Nanobody variants against a thioredoxin domain-containing protein

The target is a thioredoxin domain-containing protein from the Bacteroidota/Chlorobiota group.

Target sequence: MNSLEQLENILQENTAVLVYFSTISCNVGEALEPKVQELLNADFPKMAFYKIDMNFSPEIAAKYSAFVEPTILVFFEGKETIRKSRNIGIYELQSAILRPYKLIFE

Starting nanobody (VHH) binder, numbered sequentially along the chain: EVQLVESGGGVVQPGGSLRLSCAASGFTFRLSAMSWVRQAPGKGPEWVSRISGFGNFIYYADSVKGRFTISRDNSKNTLYLQMNSLRPEDTALYYCARWNGQRGKDLSSSQGTLVTVSS

Modelled complex:
Amino acid sequence: MNSLEQLENILQENTAVLVYFSTISCNVGEALEPKVQELLNADFPKMAFYKIDMNFSPEIAAKYSAFVEPTILVFFEGKETIRKSRNIGIYELQSAILRPYKLIFE
Amino acid sequence: EVQLVESGGGVVQPGGSLRLSCAASGFTFRLSAMSWVRQAPGKGPEWVSRISGFGNFIYYADSVKGRFTISRDNSKNTLYLQMNSLRPEDTALYYCARWNGQRGKDLSSSQGTLVTVSS
């Protein structure tokens, strides 16, 4: 039950947010999403996680140009800083988040 | 099945050094923050150090800063604790644990490895 207003509040209220766009119906499985949540818990615990179902919330997907599943957007201080789509490696994601995260929280 | 197996403990004189190892299996090691915890005889558990999954964030209890070094080798699923300048008050059972994301709590424990620092 995600709405654009909820997402915008989350982006306003949280210094660091990872937004995960995908669809539930593909169900494939969990290959990436649980690894992203584990990464944040283990390495970036001050980053909030928020999932958007692209079928349920097409207006949010359109606003953020998230047209490919999966798409990960990372926001720092309300500003989109990282955008990754399709074949997202967990090491690649960790490397991209590390420096801006350190600059803000260290 | 999650398994954590410590090794490297022993008896050492004050000022000496030991290196502890923790072999991990049954979970995605590189995506888990890990801790070292110790328990001295007759005392409650004391947190010693924590390292993030990829190793970029490291924390120490004040009592061990400058003397102990936590590290990990994600290619070998192994966590380490290098202990230098050991003191009698470092005598304890040392064990590793997965950090569950909540401050002060670890998900699992193991049997540990005993470190005794005495003349």
């Amino acid at each position: 039950m995600n709405s654009l207003e909820q997402l915008e509040n989350i982006l306003q209220e949280n210094t660091a947010v990872l937004v995960y766009f995908s669809t539930i119906s593909c169900n494939v499985g969990e290959a990436l999403e649980p690894k992203v949540q584990e990464l944040l818990n283990a390495d970036f615990p001050k980053m909030a996680f928020y999932k958007i179902d692209m079928n349920f919330s097409p207006e949010i997907a359109a606003k953020y140009s998230a047209f490919v599943e999966p798409t990960i957007l990372v926001f720092f201080e309300g500003k989109e800083t990282i955008r990754k789509s399709r074949n997202i490696g967990i090491y690649e994601l960790q490397s991209a988040i590390l420096r801006p995260y350190k600059l803000i929280f260290e | 099945e999650v398994q954590l197996v410590e090794s490297g403990g022993g008896v050492v004189q004050p000022g000496g050094s030991l290196r502890l190892s923790c072999a991990a299996s049954g979970f995605t090691f590189r995506l888990s923050a890990m801790s070292w915890v110790r328990q001295a005889p007759g005392k409650g558990p004391e947190w010693v150090s924590r390292i993030s999954g990829f190793g970029n964030f490291i924390y120490y209890a004040d009592s061990v800063k400058g003397r102990f070094t936590i590290s990990r080798d994600n290619s070998k699923n192994t966590l380490y604790l290098q202990m230098n300048s050991l003191r009698p008050e470092d005598t304890a059972l040392y064990y590793c644990a997965r950090w569950n994301g909540q401050r002060g709590k670890d998900l699992s424990s193991s049997q540990g490895t005993l470190v005794t620092v005495s003349s």

All complexes described here are computer models, and the binding outcomes drawn from them are predictions, not measurements.

1. F57→W in the binder is predicted to be strongly damaging relative to the starting design. F57 rests against target F44, L98, Y101 and K102, a patch of aromatic rings and aliphatic carbon. With tryptophan, the binder has no reliable placement on the target. The mutation keeps an aromatic side chain, so the likely problem is the size or shape of the double ring.

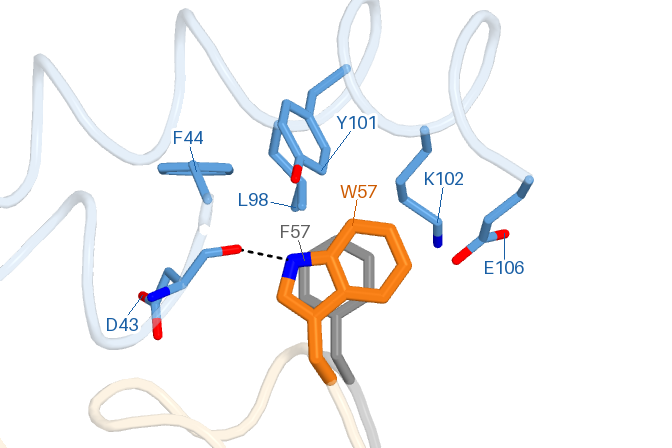
F57→W, with the old side chain in gray, the new one in orange and target residues, including F44, L98, Y101 and K102, in blue. Only one of the repeated predictions is pictured each time, with dashes for its possible hydrogen bonds; only those that persist from model to model count as bonds in the text.

2. R30→M is predicted to be advantageous. Both arginine and methionine lie against target Y91, so the partner stays the same while the chemistry changes. An uncharged, hydrophobic side chain probably suits the tyrosine ring better and costs less to take out of water. This becomes the best design so far, and M30 is carried forward.

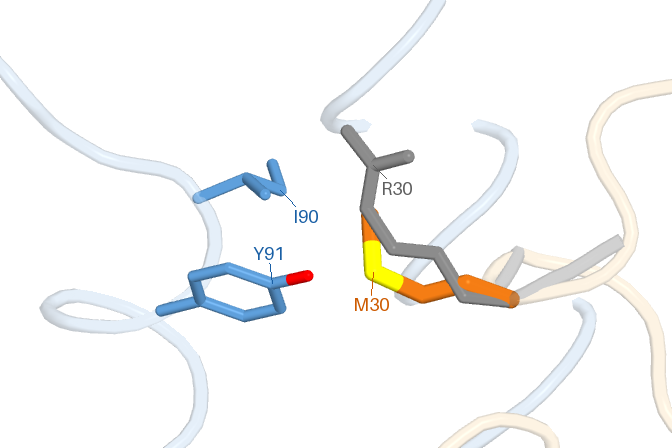
R30→M beside target I90 and Y91.

3. N56→I is predicted to be severely damaging. In the best design so far, binder N56 touches target L98, whereas the isoleucine design yields no dependable complex. A leucine neighbor might seem to invite a hydrophobic residue, but isoleucine branches close to the backbone and lacks a polar tip, and either feature may be a poor fit here.

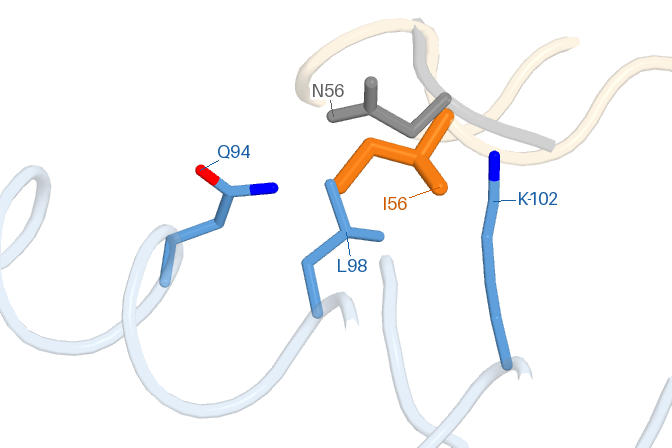
N56→I overlaid on the earlier design's pose, with target Q94, L98 and K102.

4. T28→S is predicted to be tolerated, with essentially no change. Binder T28 has no consistent contact with the target, and serine only grazes target E38. Removing a methyl group at the edge of the interface appears to matter little. The best design so far keeps T28.

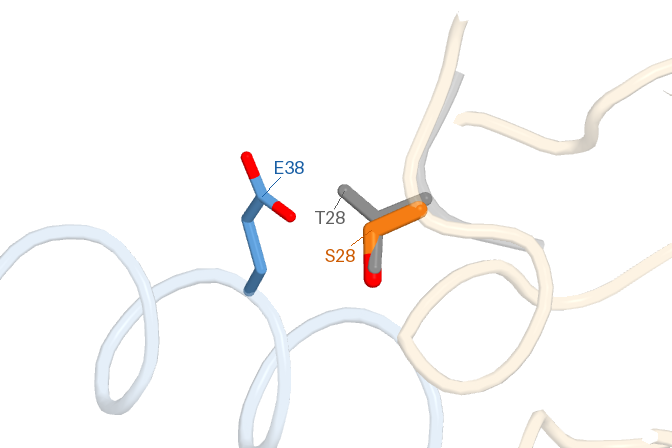
T28→S near target E38.

5. For S52→L, the predicted effect is highly damaging. Binder S52 sits against target D43 and forms a hydrogen bond with it, and with leucine the binding mode becomes uncertain. Leucine removes the hydroxyl and brings nonpolar bulk to a carboxylate, so lost hydrogen bonding and crowding are both plausible causes.

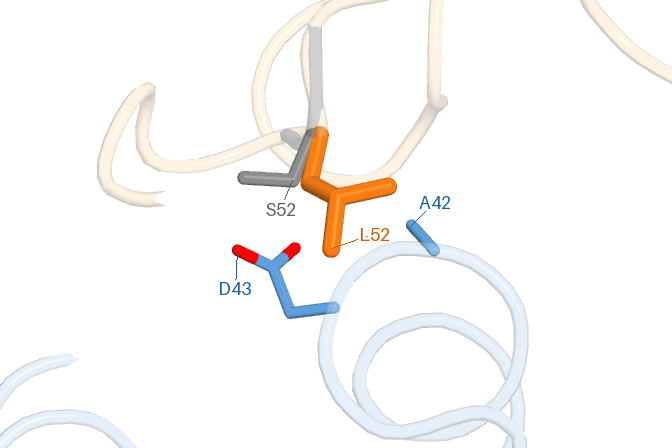
S52→L superimposed on the earlier design's pose, with target A42 and D43.

6. L31→V + F54→A + F57→E is predicted to be very damaging. Binder L31 lies along target K35, E38 and L39. F54 contacts target L39, D43, Y91 and Q94, and F57 covers the target patch around F44 and L98, here reaching E106 too. The mutant has no well-defined position on the target. Much hydrophobic surface disappears at once, which may explain the result, but the share of each mutation is unknown.

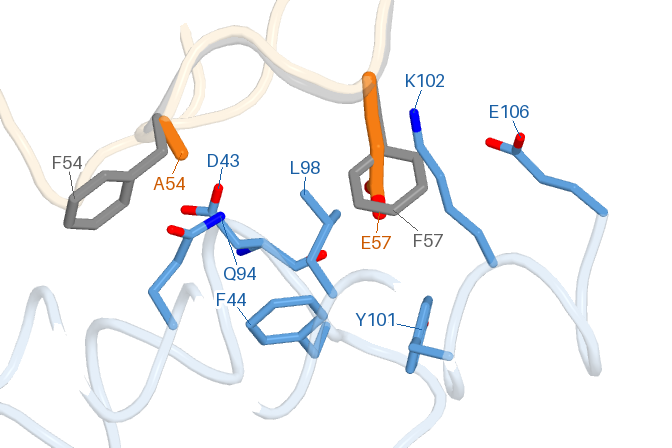
F57→E and F54→A laid onto the earlier design's pose, with target residues including D43, F44, Q94, L98 and Y101.

7. F57→L is predicted to be strongly damaging. Phenylalanine fits against target F44, L98, Y101, K102 and E106, while leucine leaves the complex unresolved. Hydrophobicity alone seems insufficient. Since the larger tryptophan also fares badly, the patch probably favors a flat ring of about phenylalanine's size.

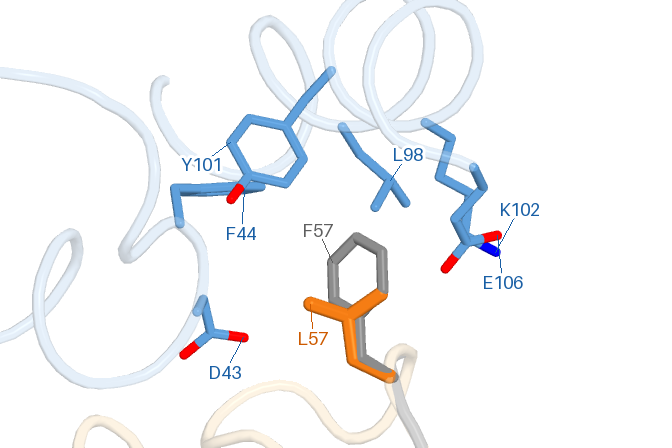
F57→L on the earlier design's pose, with target residues including F44, L98, Y101 and K102.

8. With F54→N, the prediction is a severely damaging change. Binder F54 nestles among target L39, D43, Y91 and Q94 and makes a backbone hydrogen bond to D43. Asparagine could in principle keep that bond, yet no trustworthy arrangement of the two proteins emerges. This suggests that the ring's packing is needed to hold the loop in place.

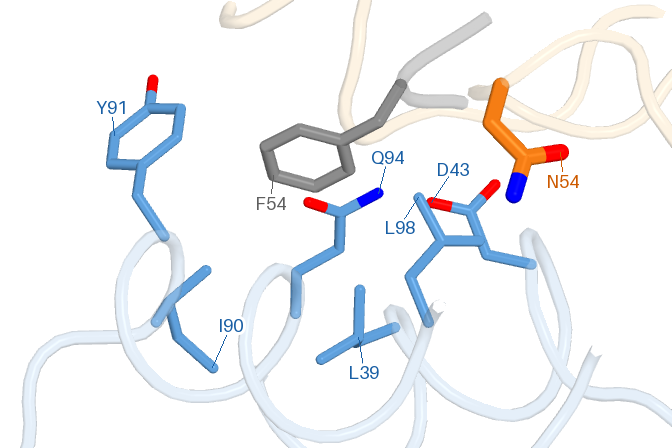
F54→N among target L39, D43, I90, Y91, Q94 and L98.

9. F54→H is predicted to be highly damaging. Histidine keeps a flat ring at the position that faces target L39 and Y91, but the binder can no longer be placed with certainty. Its ring is smaller and more polar than phenylalanine's, so the site appears to need nonpolar surface as well as aromatic shape.

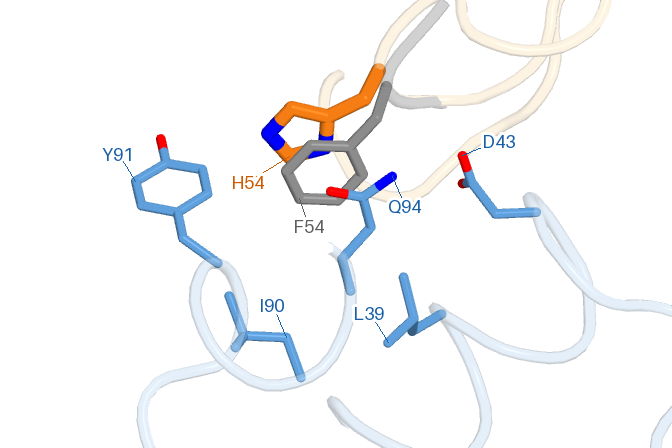
F54→H overlaid on the earlier design's pose, with target L39, D43, I90, Y91 and Q94.

10. T28→D + G101→K + L107→E is predicted to be advantageous. Binder G101 only brushes target N41, whereas K101 lies against N41 and P45 and hydrogen-bonds to the P45 backbone. Binder F54 also gains contact with target I90. D28 puts a negative charge near target E38, normally an unfavorable pairing, and binder position 107 has no lasting target contact before or after. The lysine is the most plausible source of the gain, although no design isolates it. All three mutations join M30 in the best design so far.

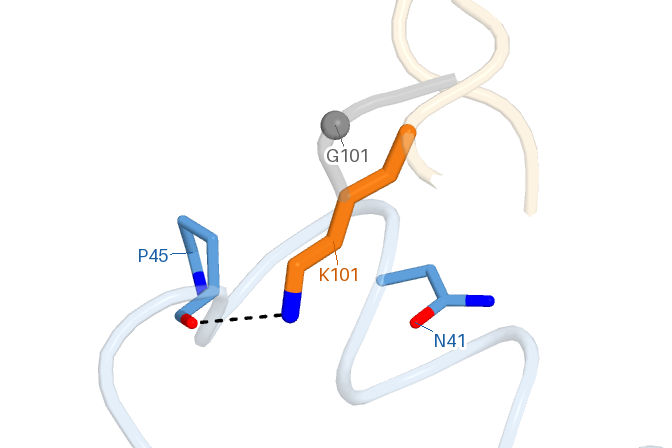
G101→K beside target N41 and P45.

11. F54→R is predicted to be very damaging. Binder F54 now touches target L39, D43, I90, Y91 and Q94, and with arginine there is no convincing bound arrangement. A salt bridge to D43 might look attractive, but a flexible, charged side chain is probably a poor substitute for a ring among these hydrophobic neighbors.

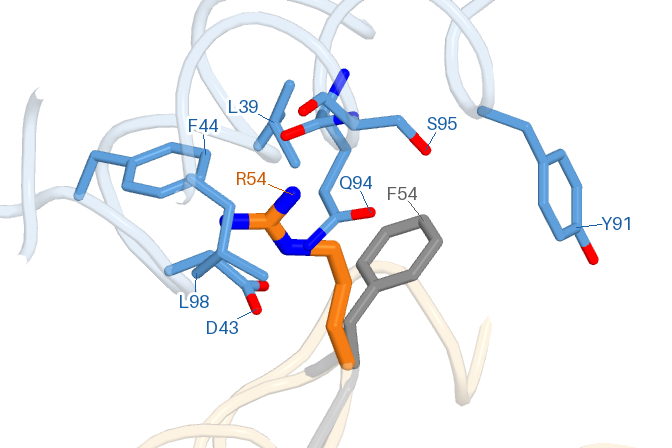
F54→R superimposed on the earlier design's pose, with target residues including L39, D43, Y91 and Q94.

12. The predicted effect of N56→V is strongly damaging. Asparagine rests on target L98, while the valine design does not settle into a reliable complex. Valine is smaller than isoleucine, so bulk alone is an unlikely explanation. The two share branching near the backbone and the absence of a polar group.

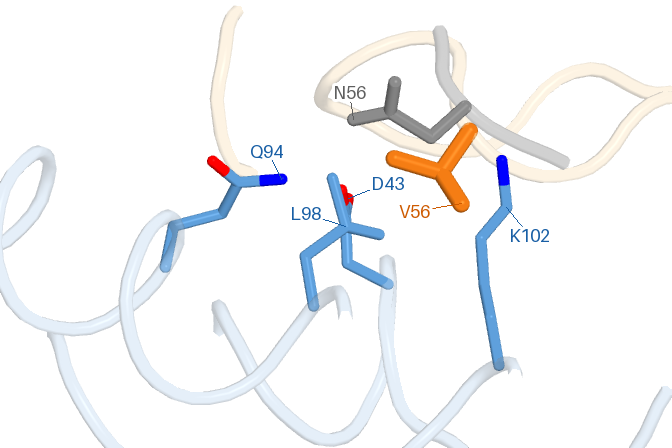
N56→V with target D43, Q94, L98 and K102.

13. D28→N + S32→I + K101→S is predicted to be severely damaging. The first mutation removes the like charge near target E38, the second enlarges a residue that only skims target A42, and the third shortens the side chain that reaches target N41 and P45. The binder's position becomes uncertain. Crowding at 32 or loss of the lysine contacts could be responsible, and this design cannot separate them.

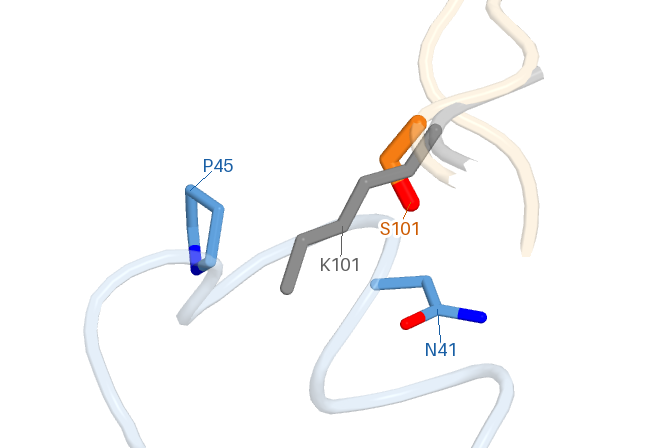
K101→S laid onto the earlier design's pose, with target N41 and P45.

14. Together, S32→L + A33→Y + F54→Y are predicted to be highly damaging. Binder S32 lightly touches target A42 and A33 sits directly against it, so larger residues may hold the two surfaces apart. Tyrosine at 54 also adds a hydroxyl to the ring beside target L39, I90 and Y91. No clear binding mode remains, and the loss cannot be assigned to one mutation.

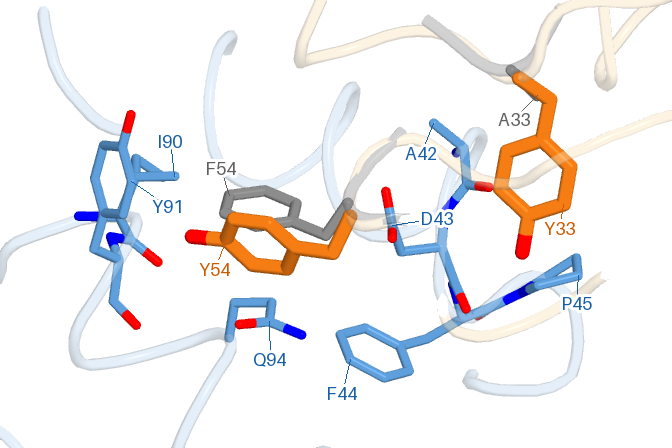
F54→Y and A33→Y on the earlier design's pose, with target residues including A42, D43, I90 and Y91.

15. M30→D + F57→G + K101→Y is predicted to be very damaging. Aspartate puts a charge where methionine meets target Y91, glycine removes the ring that covers target F44 and L98, and tyrosine replaces the lysine bonded to the target P45 backbone. The complex is no longer modeled reliably. Given the single mutations at 57, losing that ring may be enough, so little can be concluded about the other two changes.

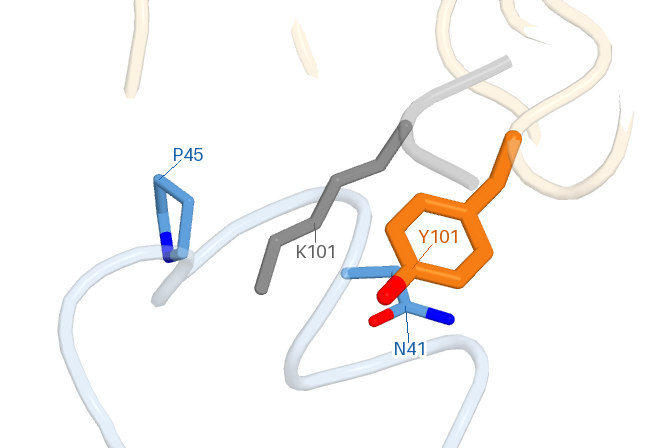
Binder K101→Y beside target N41 and P45.

16. M30→L is predicted to be advantageous. Leucine rests against target Y91 just as methionine does, so the contacts alone do not explain the gain. One possibility is that leucine, being less flexible, presents a hydrophobic surface to the ring with less loss of freedom. L30 is carried forward in the best design so far.

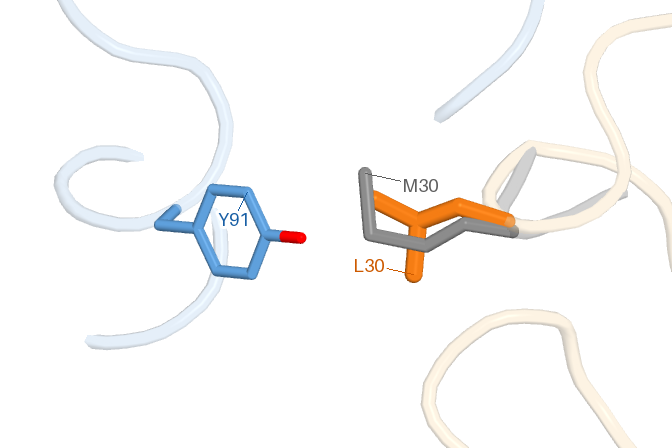
M30→L next to target Y91.

17. For L30→D + F57→M + K101→Y, the predicted outcome is strongly damaging. Before the change, binder L30 meets target Y91, F57 occupies the target patch around F44 and L98, and K101 reaches target N41 and P45. Afterward, the binder has no dependable placement. Methionine, like leucine, may be unable to stand in for the ring at 57, though the other mutations could contribute as well.

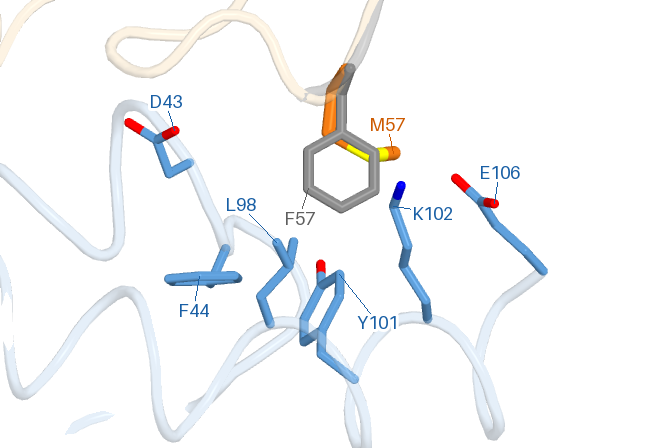
F57→M overlaid on the earlier design's pose, with target residues including F44, L98, Y101 and K102.

18. N56→D is predicted to be tolerated, leaving the design about level with the best so far. Here binder N56 both touches target L98 and hydrogen-bonds to target Q94, and aspartate preserves both interactions. Its charge lies near target D43 with no evident net penalty. Sharing asparagine's shape and its ability to accept a hydrogen bond probably makes it a workable substitute. N56 is retained.

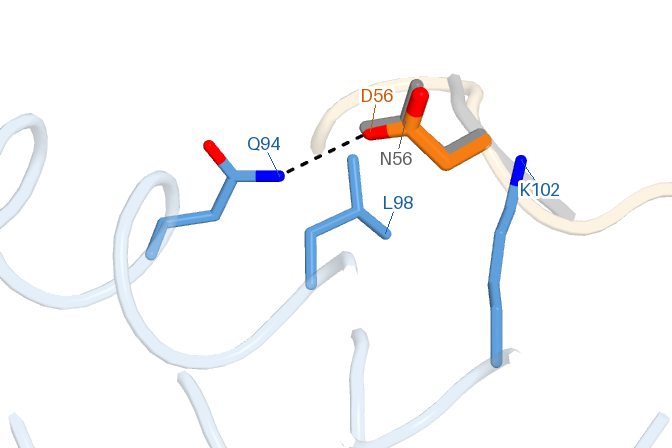
N56→D with target Q94, L98 and K102.

19. N56→G is predicted to be severely damaging. Glycine has no side chain to meet target L98 or reach Q94, and the bound arrangement becomes uncertain. If this position merely needed backbone freedom that valine and isoleucine lack, glycine should serve. The result points instead to a role for the short polar side chain itself.

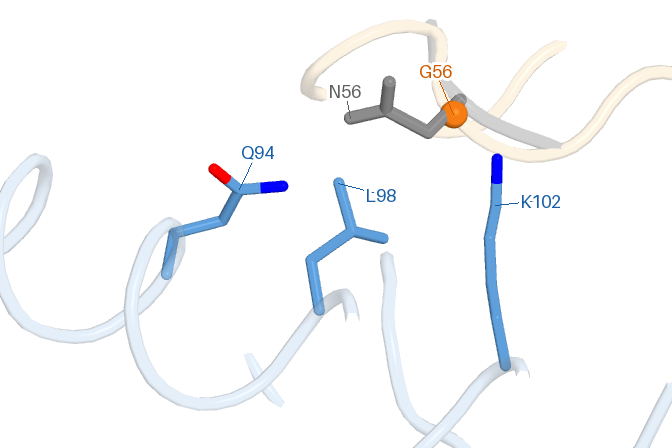
N56→G near target Q94, L98 and K102.

The best design overall is design 16, which carries T28→D + R30→L + G101→K + L107→E relative to the start. It is predicted to bind far better than the starting design, and its interface is modeled with confidence.

Final sequence: EVQLVESGGGVVQPGGSLRLSCAASGFDFLLSAMSWVRQAPGKGPEWVSRISGFGNFIYYADSVKGRFTISRDNSKNTLYLQMNSLRPEDTALYYCARWNKQRGKDESSSQGTLVTVSS

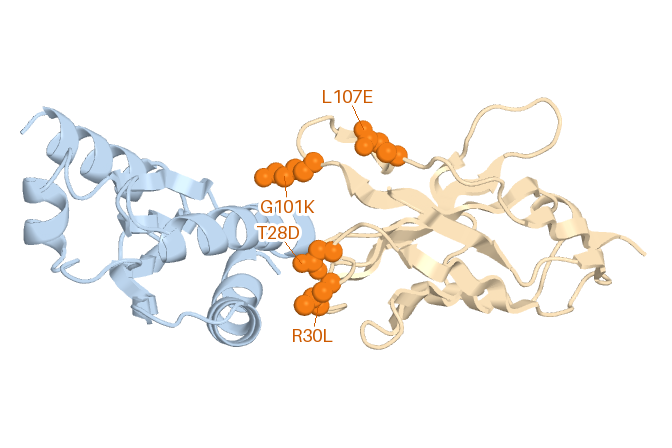
The whole final complex, with the target in pale blue, the binder in pale orange and the side chains that differ from the start as orange spheres.

Against this target, the predictions favor an interface built on phenylalanines at binder positions 54 and 57. F54 sits among target L39, D43, I90, Y91 and Q94, and F57 covers target F44, L98, Y101, K102 and E106. Short polar residues support them: binder S52 hydrogen-bonds to target D43, as do the backbones of G53 and F54, and asparagine or aspartate at 56 meets target Q94 and L98.

Around this core, the predictions favor a hydrophobic residue at binder position 30 against target Y91, with leucine ahead of methionine and methionine ahead of arginine. The best design also has L31 along target K35, E38 and L39, a small A33 against target A42, and K101 reaching target N41 and P45, although these positions are varied only in combinations. Binder D28 and E107 have no demonstrated benefit of their own.

The changes to avoid in the binder, by these predictions, are polar or charged replacements for F54, tryptophan or leucine at 57, leucine at 52, and valine, isoleucine or glycine at 56. Bulky residues at 32 and 33 and aspartate at 30 also look unfavorable, but that evidence comes only from designs with several mutations.